Mutations in a helical minibinder against an alphaproteobacterial transcriptional regulatory protein

Target, a transcriptional regulatory protein from Alphaproteobacteria (possibly one domain of it): MENNEPNLDAVFHALADPTRRAVLQALVKGEATVSDLAAPHDMGLPAFMKHLSVLEAAGLVKSDKVGRVRTCALDPATMIATERWFEEQRAFWQGRYAQLDDLVAALQGEKK

Starting binder: MSREELIEFLEDLIADLTAMIGFQEILIDFLKRRGDDKEDLKMLKRLKKRLKEYRYYRKKAKEILAELQ

In silico complex, binder last:
Amino acid sequence: MENNEPNLDAVFHALADPTRRAVLQALVKGEATVSDLAAPHDMGLPAFMKHLSVLEAAGLVKSDKVGRVRTCALDPATMIATERWFEEQRAFWQGRYAQLDDLVAALQGEKK
Amino acid sequence: MSREELIEFLEDLIADLTAMIGFQEILIDFLKRRGDDKEDLKMLKRLKKRLKEYRYYRKKAKEILAELQ
């Protein structure tokens, strides 16, 4: 494991939840306060802060607090590094696709 | 491979592809908003092609899973 790699287990965990993906999508438009990000979600602020904590631990979101206001933004370096890592994992994806294609062929042969 | 193993494989694949599709959509939107420099446009083409691939295989996996159930 070389330094400078993103924590990919943390990134996968962060991306597996639709609430966290919706937060990231909202931040595509620019910075937003925690209050604005939480507003569309039907949960209390402590539960929402857990989602933000997961995104920050993965490095996908960064925040800054000035007075009472916490503002969040995407971390572009982490997003691009994550995409590069997924590109490097293409053999993994191709293997899983091959298994799926073999299954399709077996089911079609079974029906003949 | 047992029926239970096939279902688990398909469910895991669908879950992972769902996360990747979501991330790719977010990254595409982010790059579109950042600007139109030449490197971003090259990256957008690659991301869109991969998004199509993820969607294709998720659809196939879902179709087969439905047949097994």

The site was almost entirely helical. Binder helix 1 laid M20, F23, I26 and F30 along a largely hydrophobic surface that included target F12, L15, L24, P76, M79, F86 and W93. Binder helix 2 set R46, R50 and E53 against a charged patch of target E83, E87 and R90, then continued toward target Y97, L100 and V104.

All structures and binding changes were computed, not measured in the lab. Each mutant was built from and compared with the parent, the best binder up to that point, and its mutations were carried forward only if it became the new parent.

Mutant 1. M1S and R50Y in the binder were expected to raise affinity for the target, and this mutant became the parent. Binder R50 had formed salt bridges with target E83 and E87 but lay near the positive target R90. The tyrosine hydrogen-bonded to target E87 and packed against it and R90, while binder S1 lost the methionine's faint contact with target Q99. Neither mutation was tested alone.

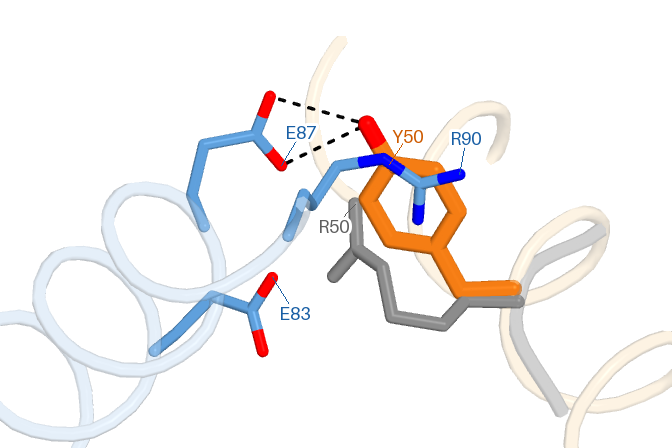
Binder R50Y, with the old side chain in gray, the new one in orange and target E83, E87 and R90 in blue. Each close-up shows one of several predicted models, with close polar atoms joined by dashes; the text counts only contacts that most of the models share.

Mutant 2. The predicted effect of F23S and Y57F was to weaken binding. Binder F23 had sat among target L15, M79, T82, E83 and F86, of which serine reached only L15. Binder F57 stayed on target Y97 but lost L100. Emptying a mostly hydrophobic pocket was a plausible cause, though Y57F may have contributed.

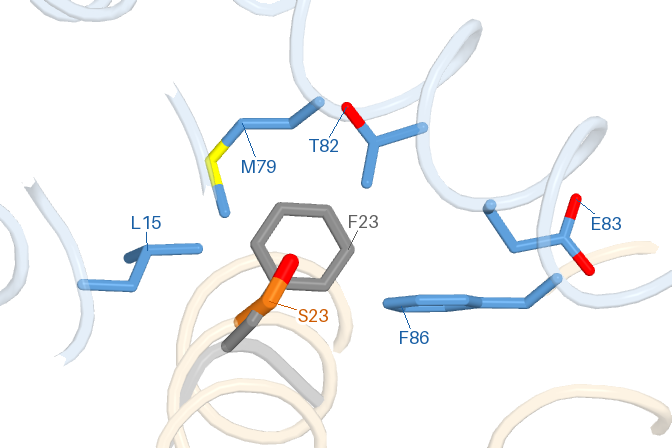
Binder F23S with target L15, M79, T82, E83 and F86.

Mutant 3. With A19G and E53R, predicted affinity went sharply down. Binder E53 had made a salt bridge with target R90 and a hydrogen bond to target Y97; arginine made neither and only grazed target Q94. Glycine gave up most of the alanine's packing against target L15, and it also tends to destabilize helices. Either change could have been costly.

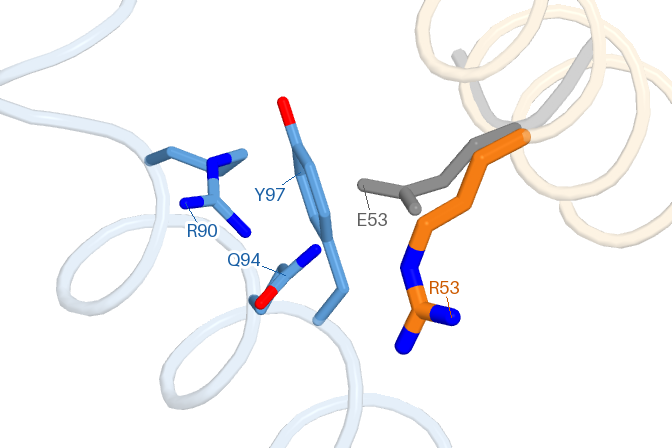
Binder E53R with target R90, Q94 and Y97.

Mutant 4. Computationally, the binder carrying L10V and I26Q bound far less favorably than the parent. The shorter binder V10 scarcely reached target L103. Binder Q26 kept target L24 and Q25 and hydrogen-bonded to the latter's backbone, but lost target R21, while binder D29 lost its hydrogen bond to target Q25. The new polar contact apparently could not make up for reduced hydrophobic packing.

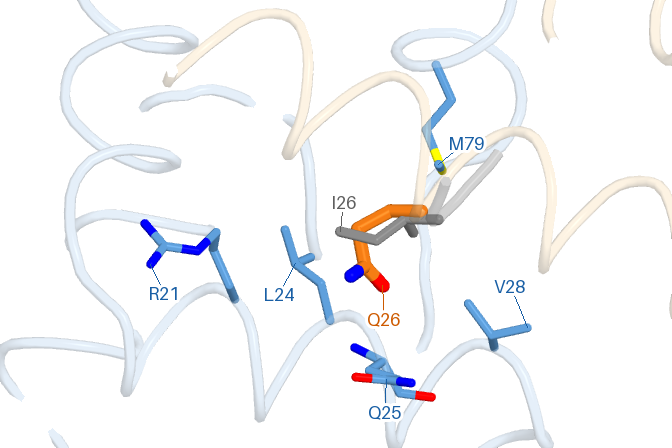
Binder I26Q with target R21, L24, Q25, V28 and M79.

Mutant 5. A19Y and R33E were predicted to impair binding. Binder Y19 lay against target A16, whereas the alanine had rested on target L15, suggesting that the ring did not fit the same space. Binder E33 still touched target V28 and K29 but lacked the arginine's hydrogen bond to the target backbone, another possible cost.

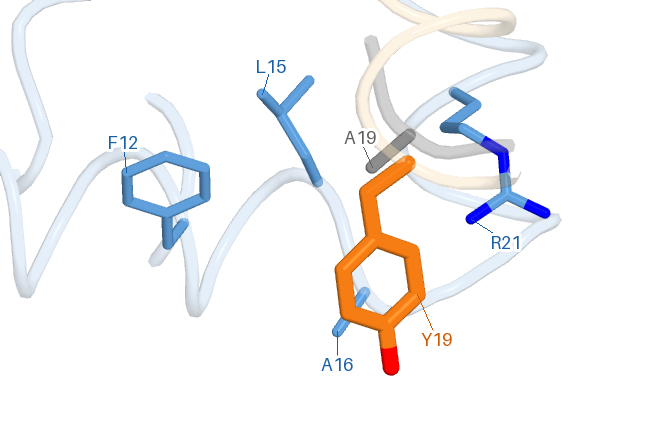
Binder A19Y with target F12, L15, A16 and R21.

Mutant 6. D29I and A61W were expected to leave affinity about intact. Binder W61 added target Y97 and D101 to the alanine's contact with target L100. However, binder I29 could not hydrogen-bond to target Q25 as the aspartate had, and binder L6 and L10 came off target L103. Gains and losses may have cancelled.

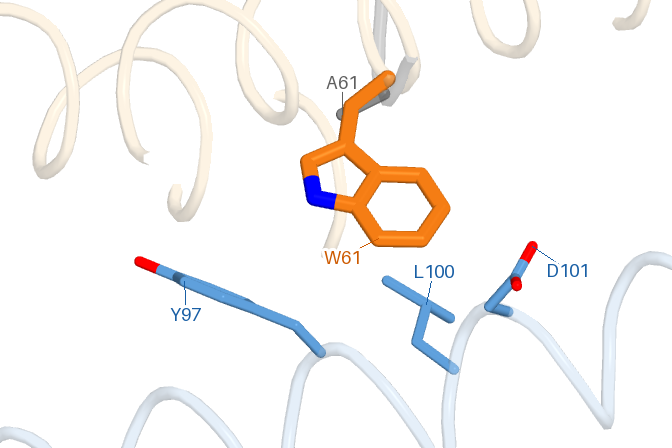
Binder A61W with target Y97, L100 and D101.

Mutant 7. The modelled effect of F23L and I64K was to leave binding much as it was. Of the phenylalanine's contacts, binder L23 kept only target L15 and F86, so a smaller hydrophobic side chain seemed to suffice in that pocket. Binder K64 lay against target L107 instead of L100, L103 and V104.

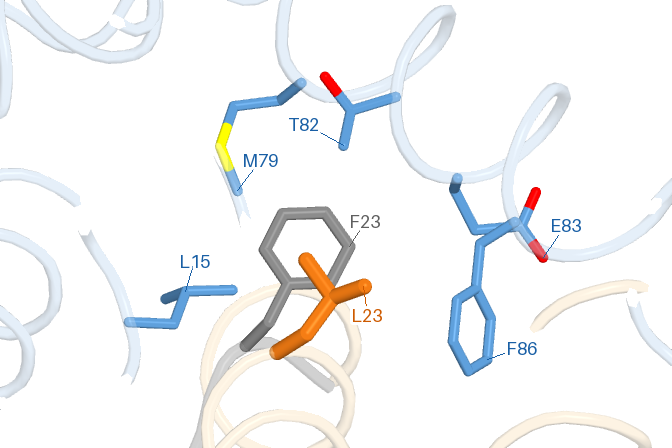
Binder F23L with target L15, M79, T82, E83 and F86.

Mutant 8. With D12F and F23S, predicted affinity fell steeply. Binder D12 had only brushed target R96, and the phenylalanine replacing it found no lasting partner. Binder S23 made only glancing contact with the pocket, and binder L17 lost target W93. A second loss involving F23S pointed toward the serine, although both mutants carried another change.

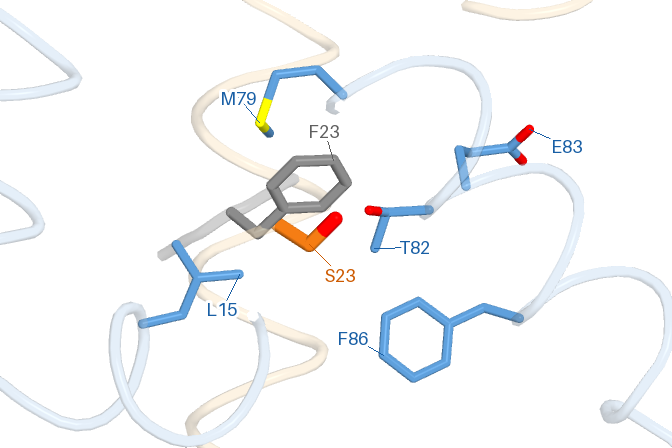
Binder F23S with target L15, M79, T82, E83 and F86.

Mutant 9. Computationally, the binder carrying F23W and Q24F bound comparably to the parent. Binder W23 reached further, to target L24 and L60, and hydrogen-bonded to target T82. Binder F24 exchanged the glutamine's hydrogen bond to target E83 for packing against target F86. The pocket appeared to have room for a larger ring, but the pair brought no net benefit.

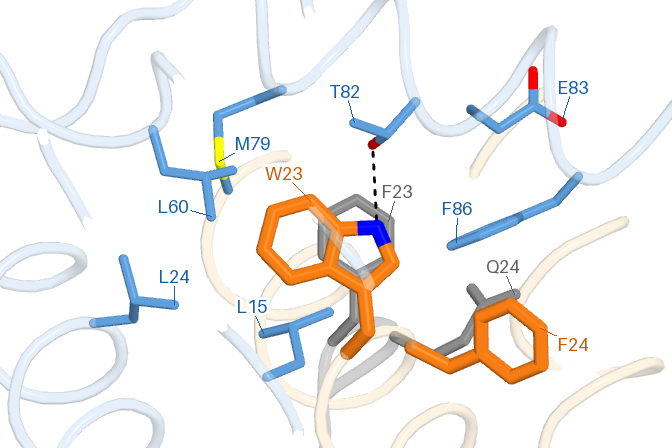
Binder F23W and Q24F with target L15, L24, L60, M79, T82, E83 and F86.

Mutant 10. R46L and I64L were predicted to make little difference to binding. Binder L46 lost the arginine's salt bridge with target E87, and binder L64 shifted from target L100, L103 and V104 to L107. Neither the salt bridge nor the isoleucine's particular packing seemed essential.

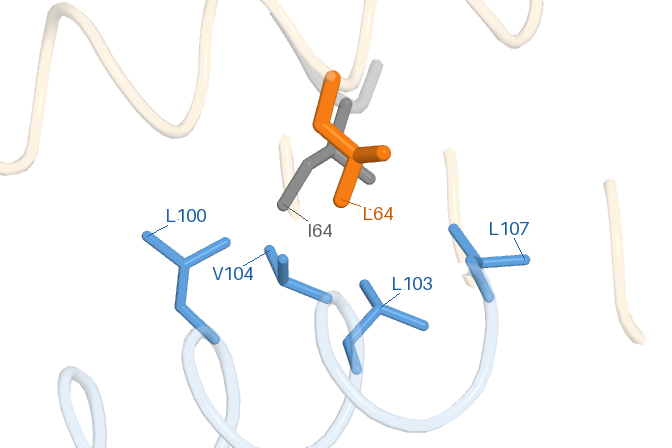
Binder I64L with target L100, L103, V104 and L107.

Mutant 11. L6R and M20I were expected to raise affinity, and both were carried into the new parent. Binder R6 kept the leucine's contact with target L103 and added a salt bridge to target E110, as an arginine's long stem and charged tip allow. Binder I20 packed against target F86 and W93 as the methionine had. The salt bridge was the more visible gain, but the less flexible isoleucine may also have helped.

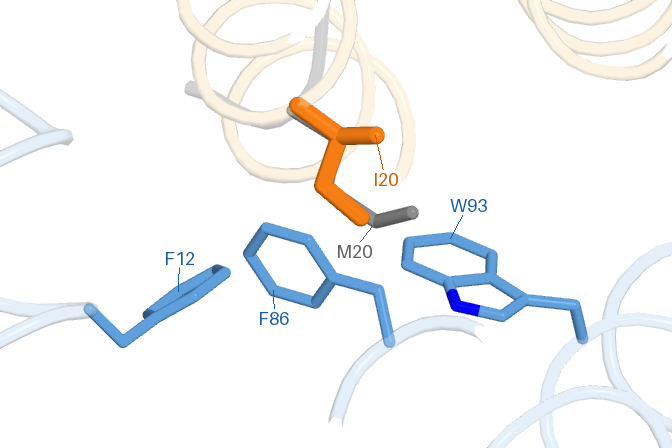
Binder M20I with target F12, F86 and W93.

Mutant 12. The predicted effect of Y54S was to strengthen binding, and this mutant became the parent. Binder Y54 had hydrogen-bonded to target R90 and leaned on target W93, whereas serine only skimmed target Y97, so the local contacts did not explain the gain. Elsewhere, some contacts lapsed while binder L17, I20 and F23 gained target Y97, W85 and L24, respectively. Removing the ring may have let helix 1 settle differently.

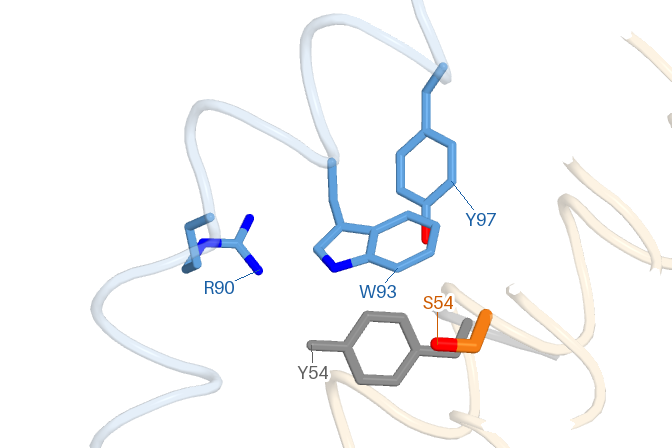
Binder Y54S with target R90, W93 and Y97.

Mutant 13. With Y50R and I64A, predicted affinity went up, giving a new parent. The restored binder R50 replaced the tyrosine's hydrogen bond to target E87 with a salt bridge, though it again lay near target R90. Binder A64 kept only a trace of the isoleucine's contact with target V104. Opposite swaps at position 50 had now each appeared in an improved pair, so the accompanying mutations or the changed background may have mattered more.

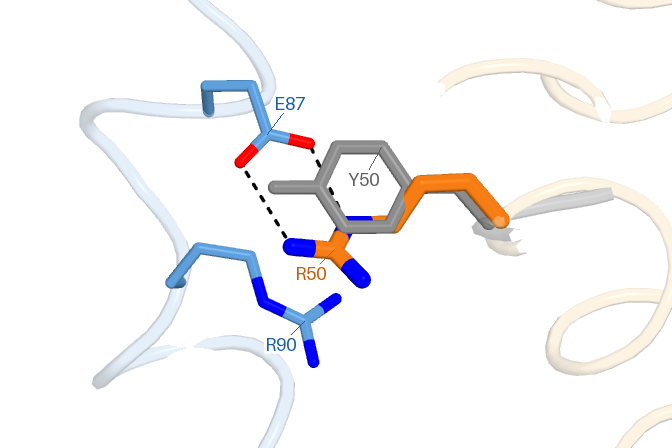
Binder Y50R with target E87 and R90.

Mutant 14. Computationally, the binder carrying R33K and D37P bound about as well as the parent. Binder K33 stayed against target K29 but lost the hydrogen bond to its backbone and the contact with target V28, suggesting that both were dispensable. Binder position 37, in the loop, had no consistent target contact before or after.

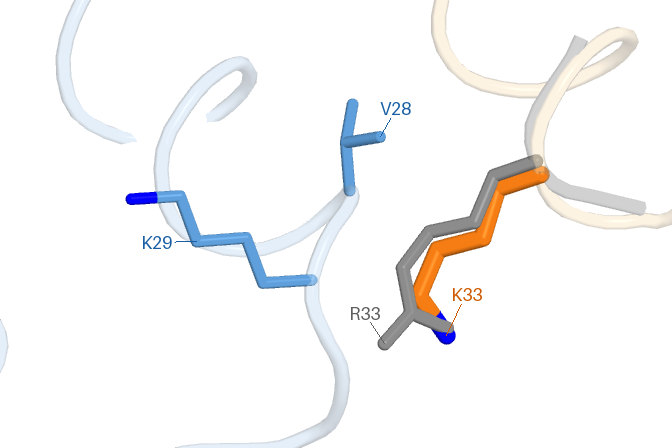
Binder R33K with target V28 and K29.

Mutant 15. D12E was predicted to make no appreciable difference to binding. Both acids only brushed target R96, so the extra length produced no new interaction.

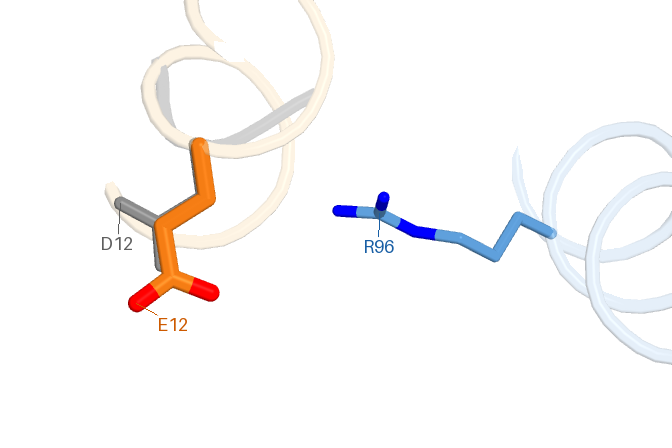
Binder D12E with target R96.

Mutant 16. A19F was expected to lower affinity. Like the tyrosine in mutant 5, the phenylalanine lay against target A16 instead of L15, and here binder I26 also lost target R21. This single mutation supported the inference that a rigid ring fitted poorly at binder position 19.

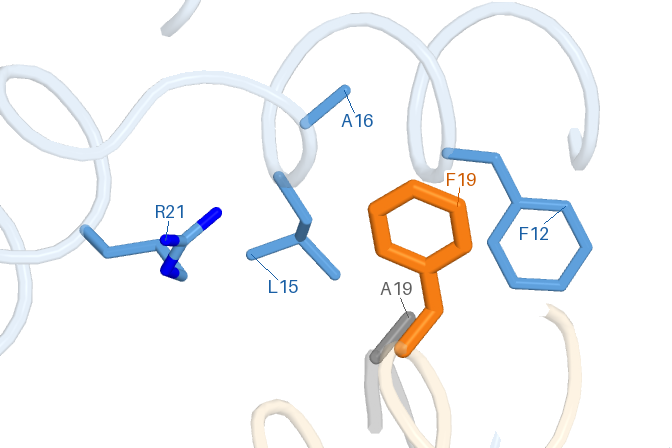
Binder A19F with target F12, L15, A16 and R21.

Mutant 17. The computed effect of R50D was to leave binding roughly unchanged. Binder R50 had paired with target E87 while lying near the like charge of target R90. Aspartate reversed this, pairing with target R90 while lying near target E83 and E87. The mixed patch apparently offered either charge both attraction and repulsion.

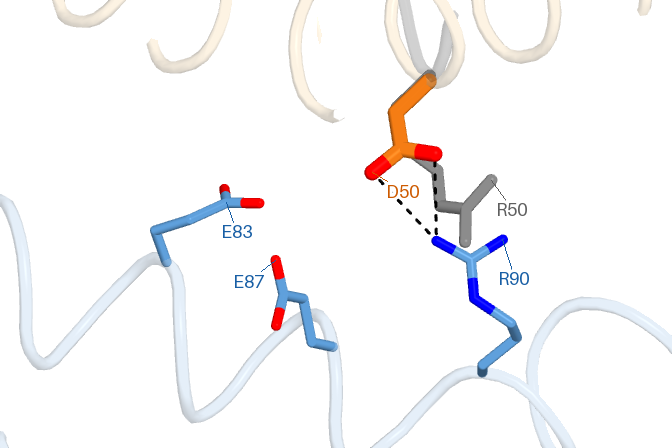
Binder R50D with target E83, E87 and R90.

Mutant 18. With A19M, predicted affinity stayed about level. Binder M19 kept the alanine's contact with target L15 and reached target F12, which binder I20 gave up. A flexible chain could seemingly adapt to a space that the aromatic rings could not.

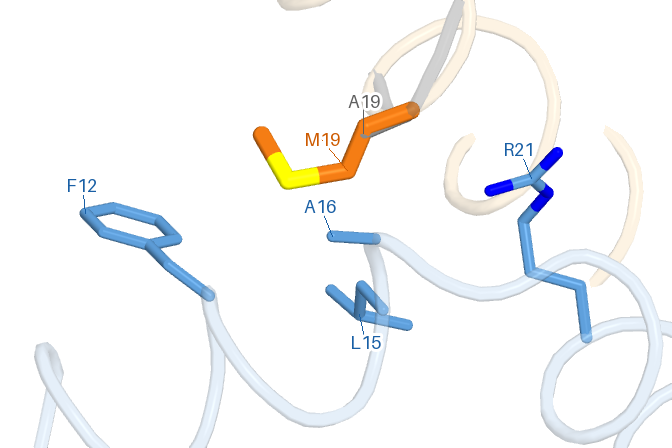
Binder A19M with target F12, L15, A16 and R21.

Mutant 13 was the best of the series, with a confidently modelled interface and predicted binding far better than that of the start. It carried M1S, L6R, M20I, Y54S and I64A, with position 50 back at its original arginine.

Final binder: SSREERIEFLEDLIADLTAIIGFQEILIDFLKRRGDDKEDLKMLKRLKKRLKESRYYRKKAKEALAELQ

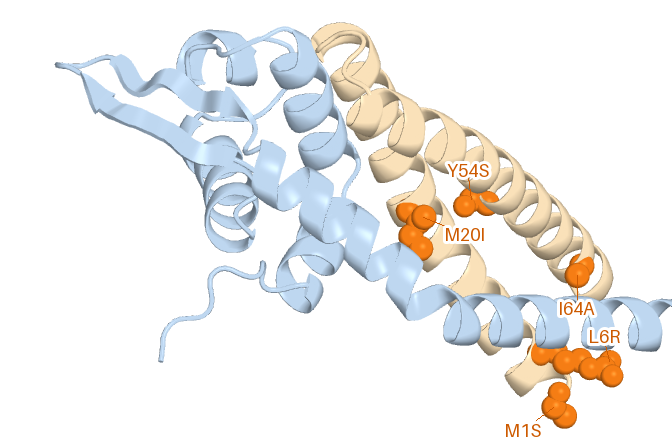
The final complex, with the target in pale blue, the binder in pale orange and the side chains that differ from the start as orange spheres.

For this target, the predictions favored a hydrophobic face on binder helix 1, built around L17, A19, I20, F23, I26 and F30. Binder position 23 appeared to need a sizeable hydrophobic side chain against target L15 and F86: mutants with leucine or tryptophan matched phenylalanine, while both with serine fell behind. Binder position 19 suited alanine or methionine, which held on to target L15, and disfavored aromatic rings.

Around that face, the favored design had binder R6 paired with target E110, binder E53 paired with target R90, and a small serine at binder position 54, the only gain traced to a single mutation. Binder positions 46, 50 and 64 tolerated quite different side chains, and tryptophan at 23 or 61 came with added contacts but no predicted benefit. Beyond serine at 23 and rings at 19, the predictions argued against A19G with E53R and L10V with I26Q. Those losses came in pairs, so the cautious course they supported was to keep the hydrophobic side chains at binder positions 10, 19 and 26 and the acid at 53.